# Fitting a minibinder to an AlpA family phage regulatory protein

How can a small helical protein cover exposed leucines while also accommodating the charges, amides and backbone groups around them? Hydrocarbon favors burial, but a polar group taken out of water needs a new partner. That was the problem posed by this site on an AlpA family phage regulatory protein from Betaproteobacteria.

Target sequence: MSNQLIRVKELAKLLCVSDTIIWNWVNPNNRRYHPEFPKPIKISPNVTAWRKSEITAYLDQLAAEQQNPLDKPTSKGQ

Starting binder, 92 residues: SEELIREFEEIVNGLGSELLRELFERSRRSGTMLALYAAALAIIRIMSEAEEAGEKKLSKAERRRKRRERLRLSALFPRLAEAVRAEQAAAQ

The predicted pose of the binder on its target:
Amino acid sequence: MSNQLIRVKELAKLLCVSDTIIWNWVNPNNRRYHPEFPKPIKISPNVTAWRKSEITAYLDQLAAEQQNPLDKPTSKGQ
Amino acid sequence: SEELIREFEEIVNGLGSELLRELFERSRRSGTMLALYAAALAIIRIMSEAEEAGEKKLSKAERRRKRRERLRLSALFPRLAEAVRAEQAAAQ
Repeated sequence: MSNQLIRVKELAKLLCVSDTIIWNWVNPNNRRYHPEFPKPIKISPNVTAWRKSEITAYLDQLAAEQQNPLDKPTSKGQ
Repeated sequence: SEELIREFEEIVNGLGSELLRELFERSRRSGTMLALYAAALAIIRIMSEAEEAGEKKLSKAERRRKRRERLRLSALFPRLAEAVRAEQAAAQ
């Protein structure tokens, strides 16, 4: 399993989304905040990255949450 | 059912997202239609959230292609749901 560190531009490419969306997902003060999305790792004061393995785990968890399509949570961000 | 999985794979490959394609592959390896259905919902959620937020970095043609693939995946849901029900009935 790869422990590759990926920075926001590469992560955006891999997920086919904009890097702005990724920053919104990790910001608790943003209306689009995703608390389950992996928090970035500060490698240095100016360098932030994610472990690819944590992103893949997030995607698997998101899929697992969808296994009851008739039972929708309504308490959050709908 | 093999045709349905092949259609899903074609859609996912057309998205050009390595991580979403890998999610599809892991879900296929799990061996259940429920896992594939759940993966389809997760993919739709990610794509819908990206569209809602606006994707200014993508060209108009790229946005149209992504929307087309999302709509194609959405159109598979009745068939995916039927396959899940059949699988669950057989596992009773």

Every verdict on binding came from a prediction about the interface, with structures and outcomes alike computed rather than measured.

At the start, the binder's helix 2 lay against target Leu14, Lys52, Leu59 and Asp60, while helix 3 ran past target Leu62 and Gln66 toward Val17. Each step made substitutions in the incumbent, the best design so far, and was compared with it.

## 1. E55D and K66L

Together, E55D and K66L scored above the starting design and were carried forward. In the binder's loop after helix 3, Glu55 had only grazed the target. The shorter Asp55 hydrogen-bonded to the backbone and side chain of target Ser18 and rested against Ile21. On helix 4, Leu66 still touched target Cys16 but lacked the lysine's hydrogen bond to its backbone. A better-seated loop may explain the gain, although neither substitution was tested alone.

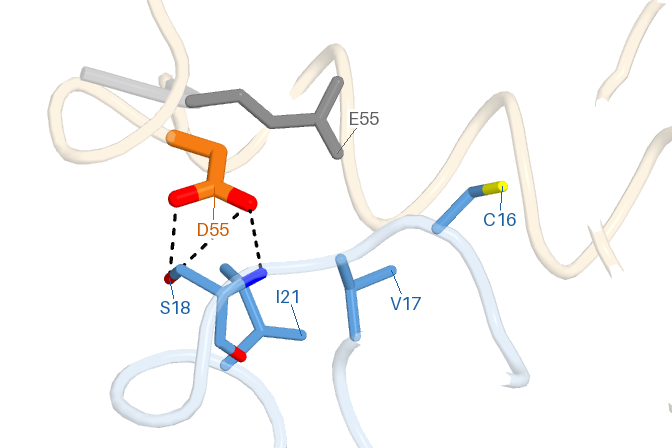
E55D, with the old side chain in gray, the new one in orange, and target Cys16, Val17, Ser18 and Ile21 in blue. Throughout, dashed lines are the polar contacts of just the one model drawn; a bond that most other predictions lack is treated as absent in the text.

## 2. R45L

R45L brought a large predicted loss and was dropped. From helix 3, the binder's Arg45 had lain against target Leu62, whereas leucine hardly reached Leu62 or Gln66. Arginine has a long, flexible hydrocarbon stem, which a shorter, branched side chain may have been unable to replace.

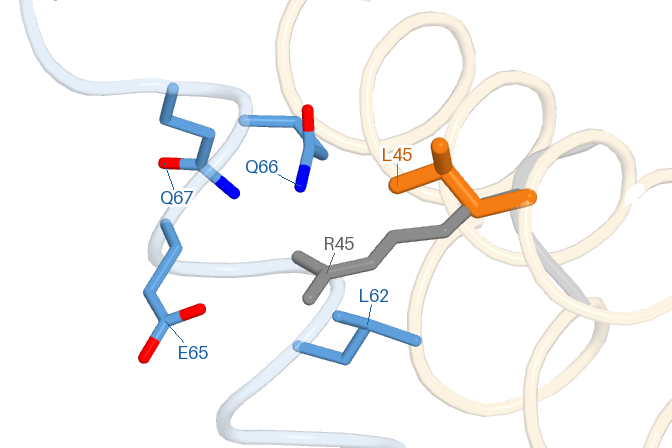
R45L beside target Leu62, Glu65, Gln66 and Gln67.

## 3. V84F

V84F scored far below the incumbent, so valine stayed. Val84, on the binder's helix 4, had no consistent target contact, and the variant could not be placed reliably on the target. The ring may have crowded its surroundings, but the contacts offered no explanation.

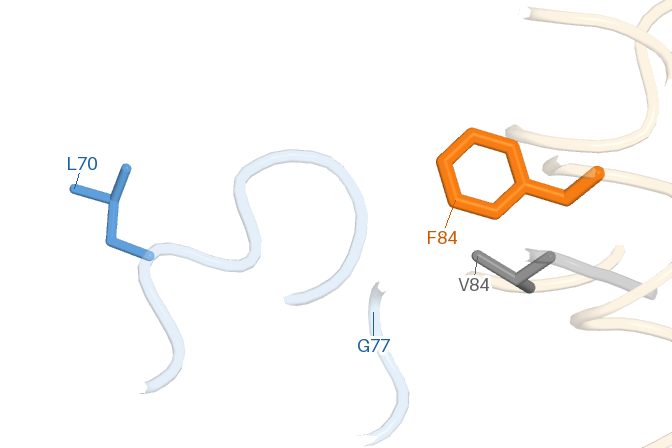
V84F with target Leu70 and Gly77.

## 4. Y37S and A38F

The predicted effect of Y37S with A38F was strongly negative, and both were discarded. On helix 3, binder Tyr37 had made no lasting target contact, and Ala38 had just brushed target Ala63. The variant's modelled position was uncertain, leaving it unclear whether removing one ring or adding the other was responsible.

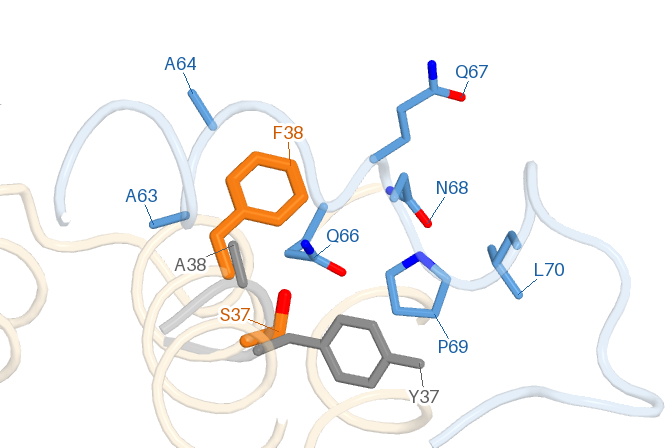
Y37S and A38F near target Ala63, Gln66, Gln67 and Pro69.

## 5. A39S and K57Q

Combining A39S with K57Q gave a large predicted loss, and the incumbent stood. Binder position 39, on helix 3, skimmed target Ala63 either way. In the loop, Gln57 still touched target Ser18 and hydrogen-bonded to Thr20, but the lysine's salt bridge to target Asp19 vanished. Losing that charge pair may have hurt, as may placing a hydroxyl where alanine had been.

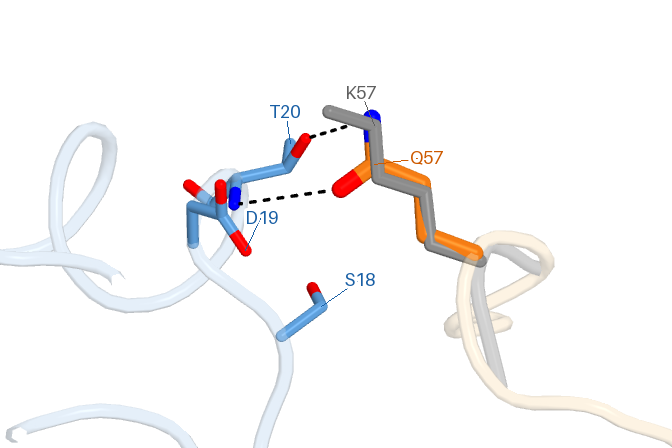
K57Q beside target Ser18, Asp19 and Thr20.

## 6. R45Q

With R45Q, the design scored far below the incumbent and was set aside. Binder Gln45 still met target Leu62, so merely touching that leucine was apparently insufficient. Farther away, binder residues 17 to 19 lost contacts with target Leu14 and Cys16. This suggested a shift in seating, though the local contacts did not explain it.

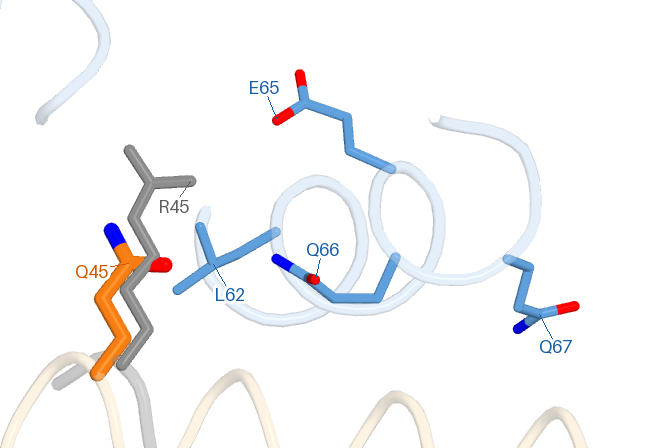
R45Q with target Leu62, Glu65, Gln66 and Gln67.

## 7. L19V

L19V had a strongly negative predicted effect and was rejected. Near the start of helix 2, binder Leu19 had nestled against target Leu14, Leu15 and Lys52, sharing a backbone hydrogen bond with Leu14. Valine picked up target Leu59 but gave up Leu15 and that bond. Being shorter and branched next to the backbone, it probably fitted this helical position less well.

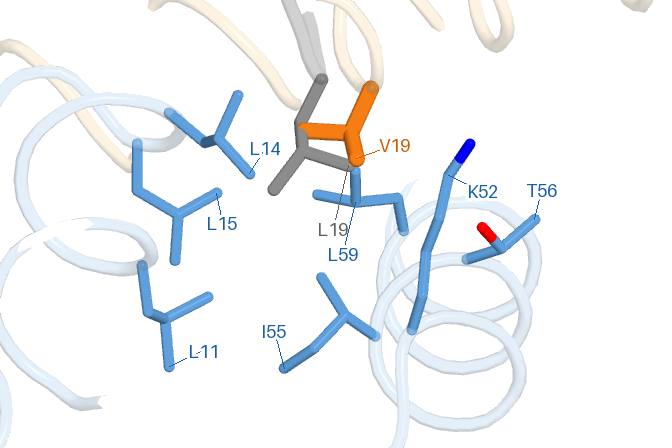
L19V among target Leu14, Leu15, Lys52, Ile55 and Leu59.

## 8. R26H

R26H produced a large predicted loss, and arginine was retained. Binder Arg26 had reached from helix 2 to form a salt bridge with target Asp60. Histidine is shorter and mostly uncharged, so it plausibly could not sustain that pairing, although the variant gave no dependable complex to inspect.

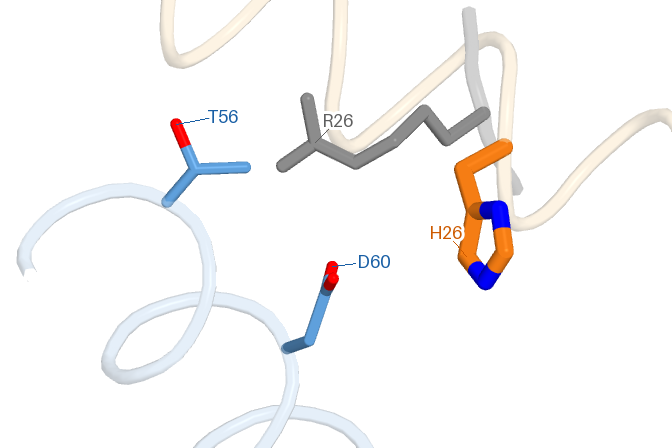
R26H opposite target Thr56 and Asp60.

## 9. L20Y

L20Y scored above the incumbent and was adopted. On helix 2, binder Leu20 had touched only target Leu59. Tyrosine kept that contact, extended to target Leu15 and Cys16, and hydrogen-bonded to the Leu15 backbone. A ring tipped with a hydroxyl seemed to suit this spot, covering nonpolar surface while satisfying a polar group. The backbone bond between binder Leu19 and target Leu14 disappeared here too, so its loss alone was unlikely to explain step 7.

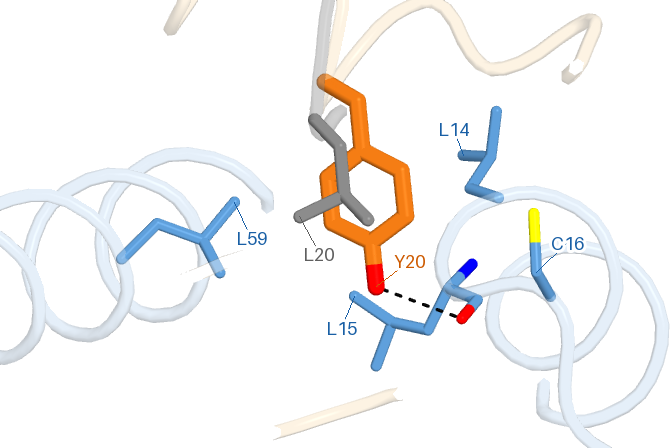
L20Y with target Leu14, Leu15, Cys16 and Leu59.

## 10. E18Q and E22R

For E18Q with E22R, the predicted effect was negative, and neither was kept. Both glutamates on the binder's helix 2 had formed salt bridges with target Lys52. Gln18 made only glancing contact, while Arg22 turned to target Thr56 and paired with Asp60. That new bridge apparently did not compensate for depriving the lysine of both partners.

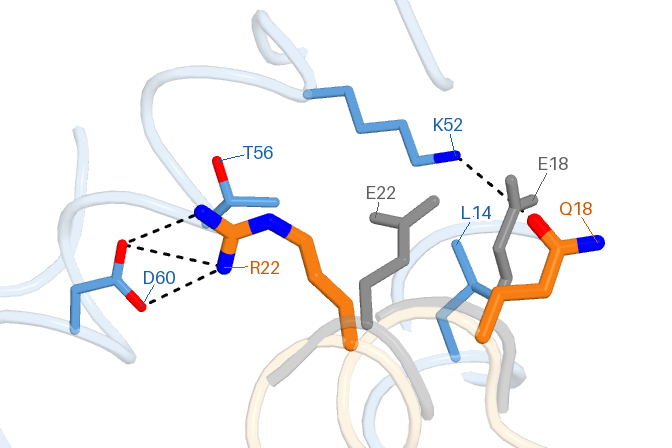
E18Q and E22R with target Leu14, Lys52, Thr56 and Asp60.

## 11. A38R and L41G

A38R and L41G yielded a predicted gain and entered the incumbent. On helix 3, Arg38 kept alanine's contacts with target Ala63 and Gln66, lost Gln67, and added a hydrogen bond to the Gln66 backbone. Gly41 surrendered most of leucine's contact with that glutamine, while binder Tyr37 settled against target Gln66 and Pro69. Removing the leucine may have made room for its neighbors, but the credit belonged to the pair.

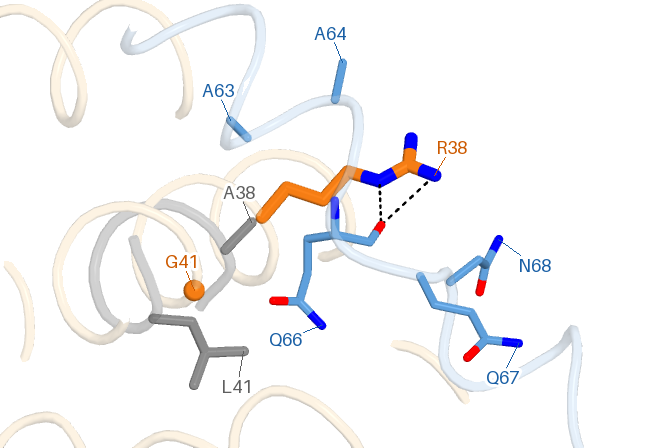
A38R and L41G beside target Ala63, Gln66, Gln67 and Asn68.

## 12. E52Y and R85Q

E52Y with R85Q scored about level with the incumbent, which stayed. Binder position 52, on helix 3, scarcely met target Arg32 with either side chain. On helix 4, Gln85 retained the arginine's contact with target Leu70 but lost Thr74, suggesting a tolerant edge of the interface.

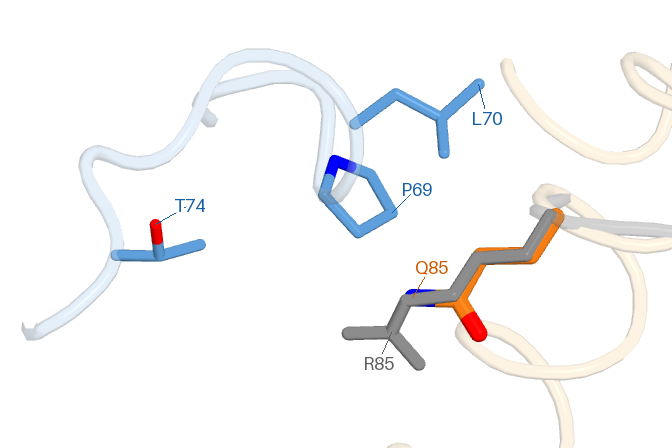
R85Q near target Pro69, Leu70 and Thr74.

## 13. A53M and R85K

The predicted effect of A53M and R85K was roughly neutral, and they were not retained. On helix 3, binder Met53 added target Ile21 and Asn24 to alanine's contact with Arg32. Binder Lys85 kept target Leu70 and exchanged Thr74 for Pro69. Touching more of the target did not automatically improve the prediction.

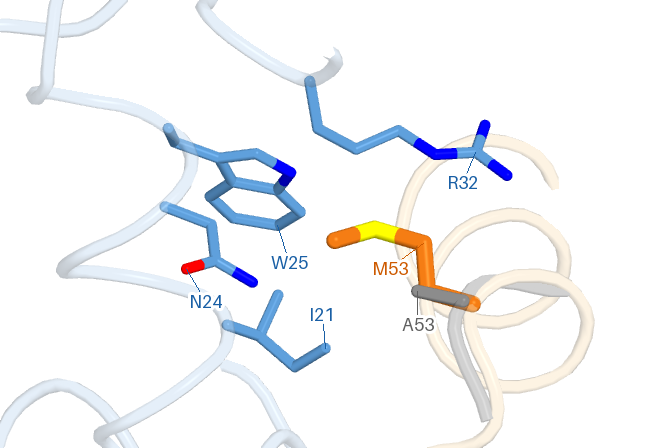
A53M among target Ile21, Asn24, Trp25 and Arg32.

## 14. E18I

E18I brought neither a predicted gain nor a loss, so glutamate remained. Binder position 18 traded its salt bridge with target Lys52 for nonpolar contact with Leu14. The exchange may have been even, or binder Glu22 may have been partner enough for the lysine.

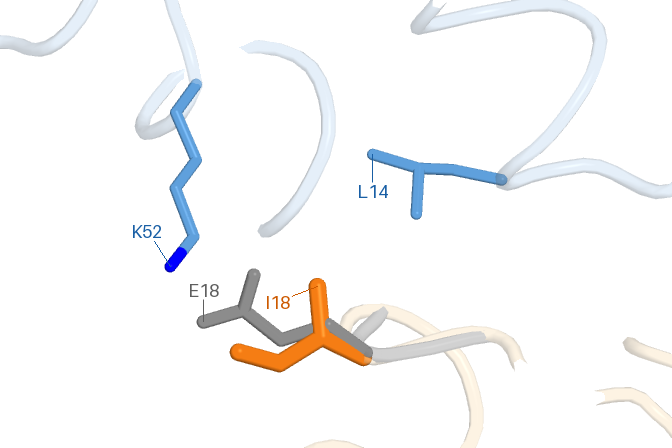
E18I with target Leu14 and Lys52.

## 15. R45M and L66K

With R45M and L66K, the design scored alongside the incumbent without replacing it. Binder Arg45 had by now acquired a salt bridge to target Glu65; methionine lost this but stayed against Leu62. Binder position 66 touched target Cys16 either way. Set against the leucine and glutamine results, this suggested that position 45 favored a long, unbranched, largely nonpolar stem, although the background had changed and L66K could have masked a cost.

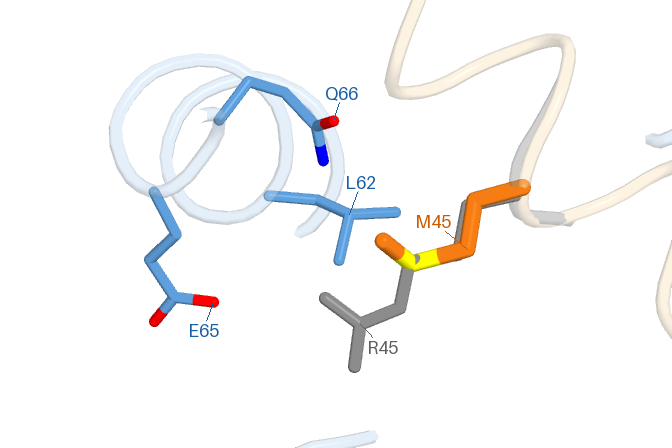
R45M beside target Leu62, Glu65 and Gln66.

## 16. E18R and Y37F

E18R and Y37F had little predicted effect and were left behind. Binder Arg18 leaned on target Leu14 and replaced the salt bridge with a like charge near Lys52, again suggesting a forgiving position. Binder Phe37 preserved the contacts with target Gln66 and Pro69, so the tyrosine's hydroxyl appeared dispensable there.

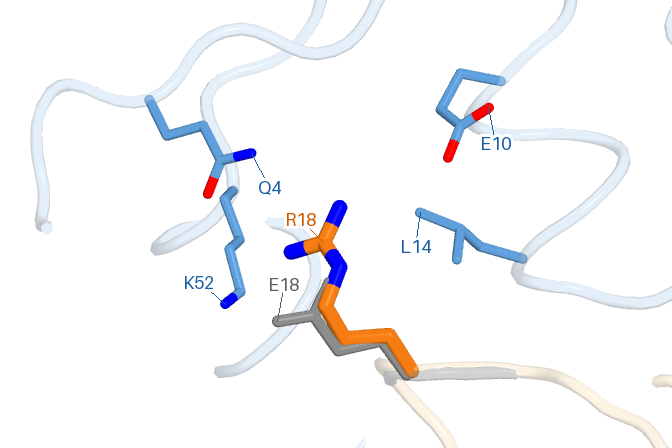
E18R with target Gln4, Glu10, Leu14 and Lys52.

## 17. Y20R and D55T

Y20R with D55T scored far below the incumbent, and both were rejected. Binder Arg20 kept the hydrogen bond to the target's Leu15 backbone but lost the ring's packing against Leu15, Cys16 and Leu59. Binder Thr55 held no persistent contact, forfeiting the hydrogen bonds to target Ser18. Either change could have accounted for the result.

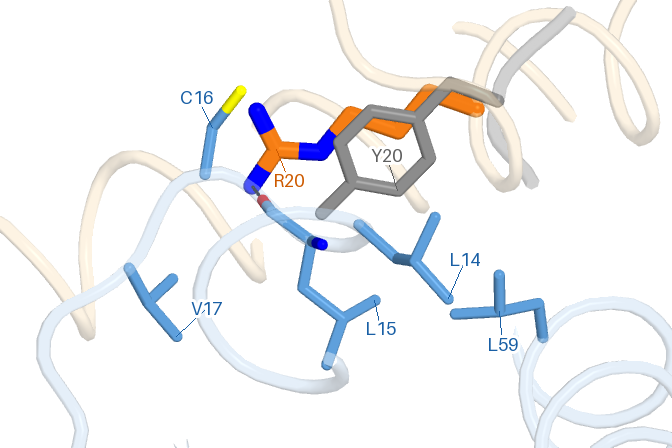
Y20R among target Leu14, Leu15, Cys16, Val17 and Leu59.

## What this target wants from a binder

The best design overall came from step 11. It carried L20Y, A38R, L41G, E55D and K66L, scored far above the start, and had a confidently predicted interface.

Final sequence: SEELIREFEEIVNGLGSELYRELFERSRRSGTMLALYRAAGAIIRIMSEAEEAGDKKLSKAERRRLRRERLRLSALFPRLAEAVRAEQAAAQ

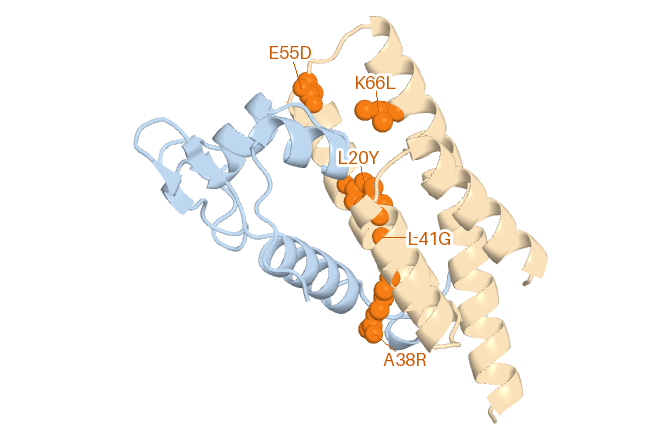
The final complex, with the target in pale blue, the binder in pale orange, and side chains that differ from the start as orange spheres.

On the binder's helix 2, the predictions favored leucine at 19 and tyrosine at 20 over the patch formed by target Leu14, Leu15, Cys16 and Leu59. L20Y was the only gain traced to a single substitution. Alongside, they favored complementary charges: Arg26 for target Asp60, and at least one acid, such as Glu22, for target Lys52.

On helix 3, they favored a long stem at 45 against target Leu62, from arginine or possibly methionine, and the combination of Arg38 and Gly41 near target Gln66. In the following loop, the preferred designs had Asp55 bonded to target Ser18 and kept Lys57, although both were tested only in paired substitutions and the lysine's salt bridge was absent from the final model.

Binder position 18 tolerated varied chemistry, and 52, 53 and 85 accepted the substitutions tried. The predictions argued against valine at 19, histidine at 26, leucine or glutamine at 45, and phenylalanine at 84. They also disfavored the pairs Y37S with A38F, A39S with K57Q, E18Q with E22R, and Y20R with D55T. Overall, they favored side chains shaped to cover the target's leucines, with polar groups placed to meet its backbone and nearby charges.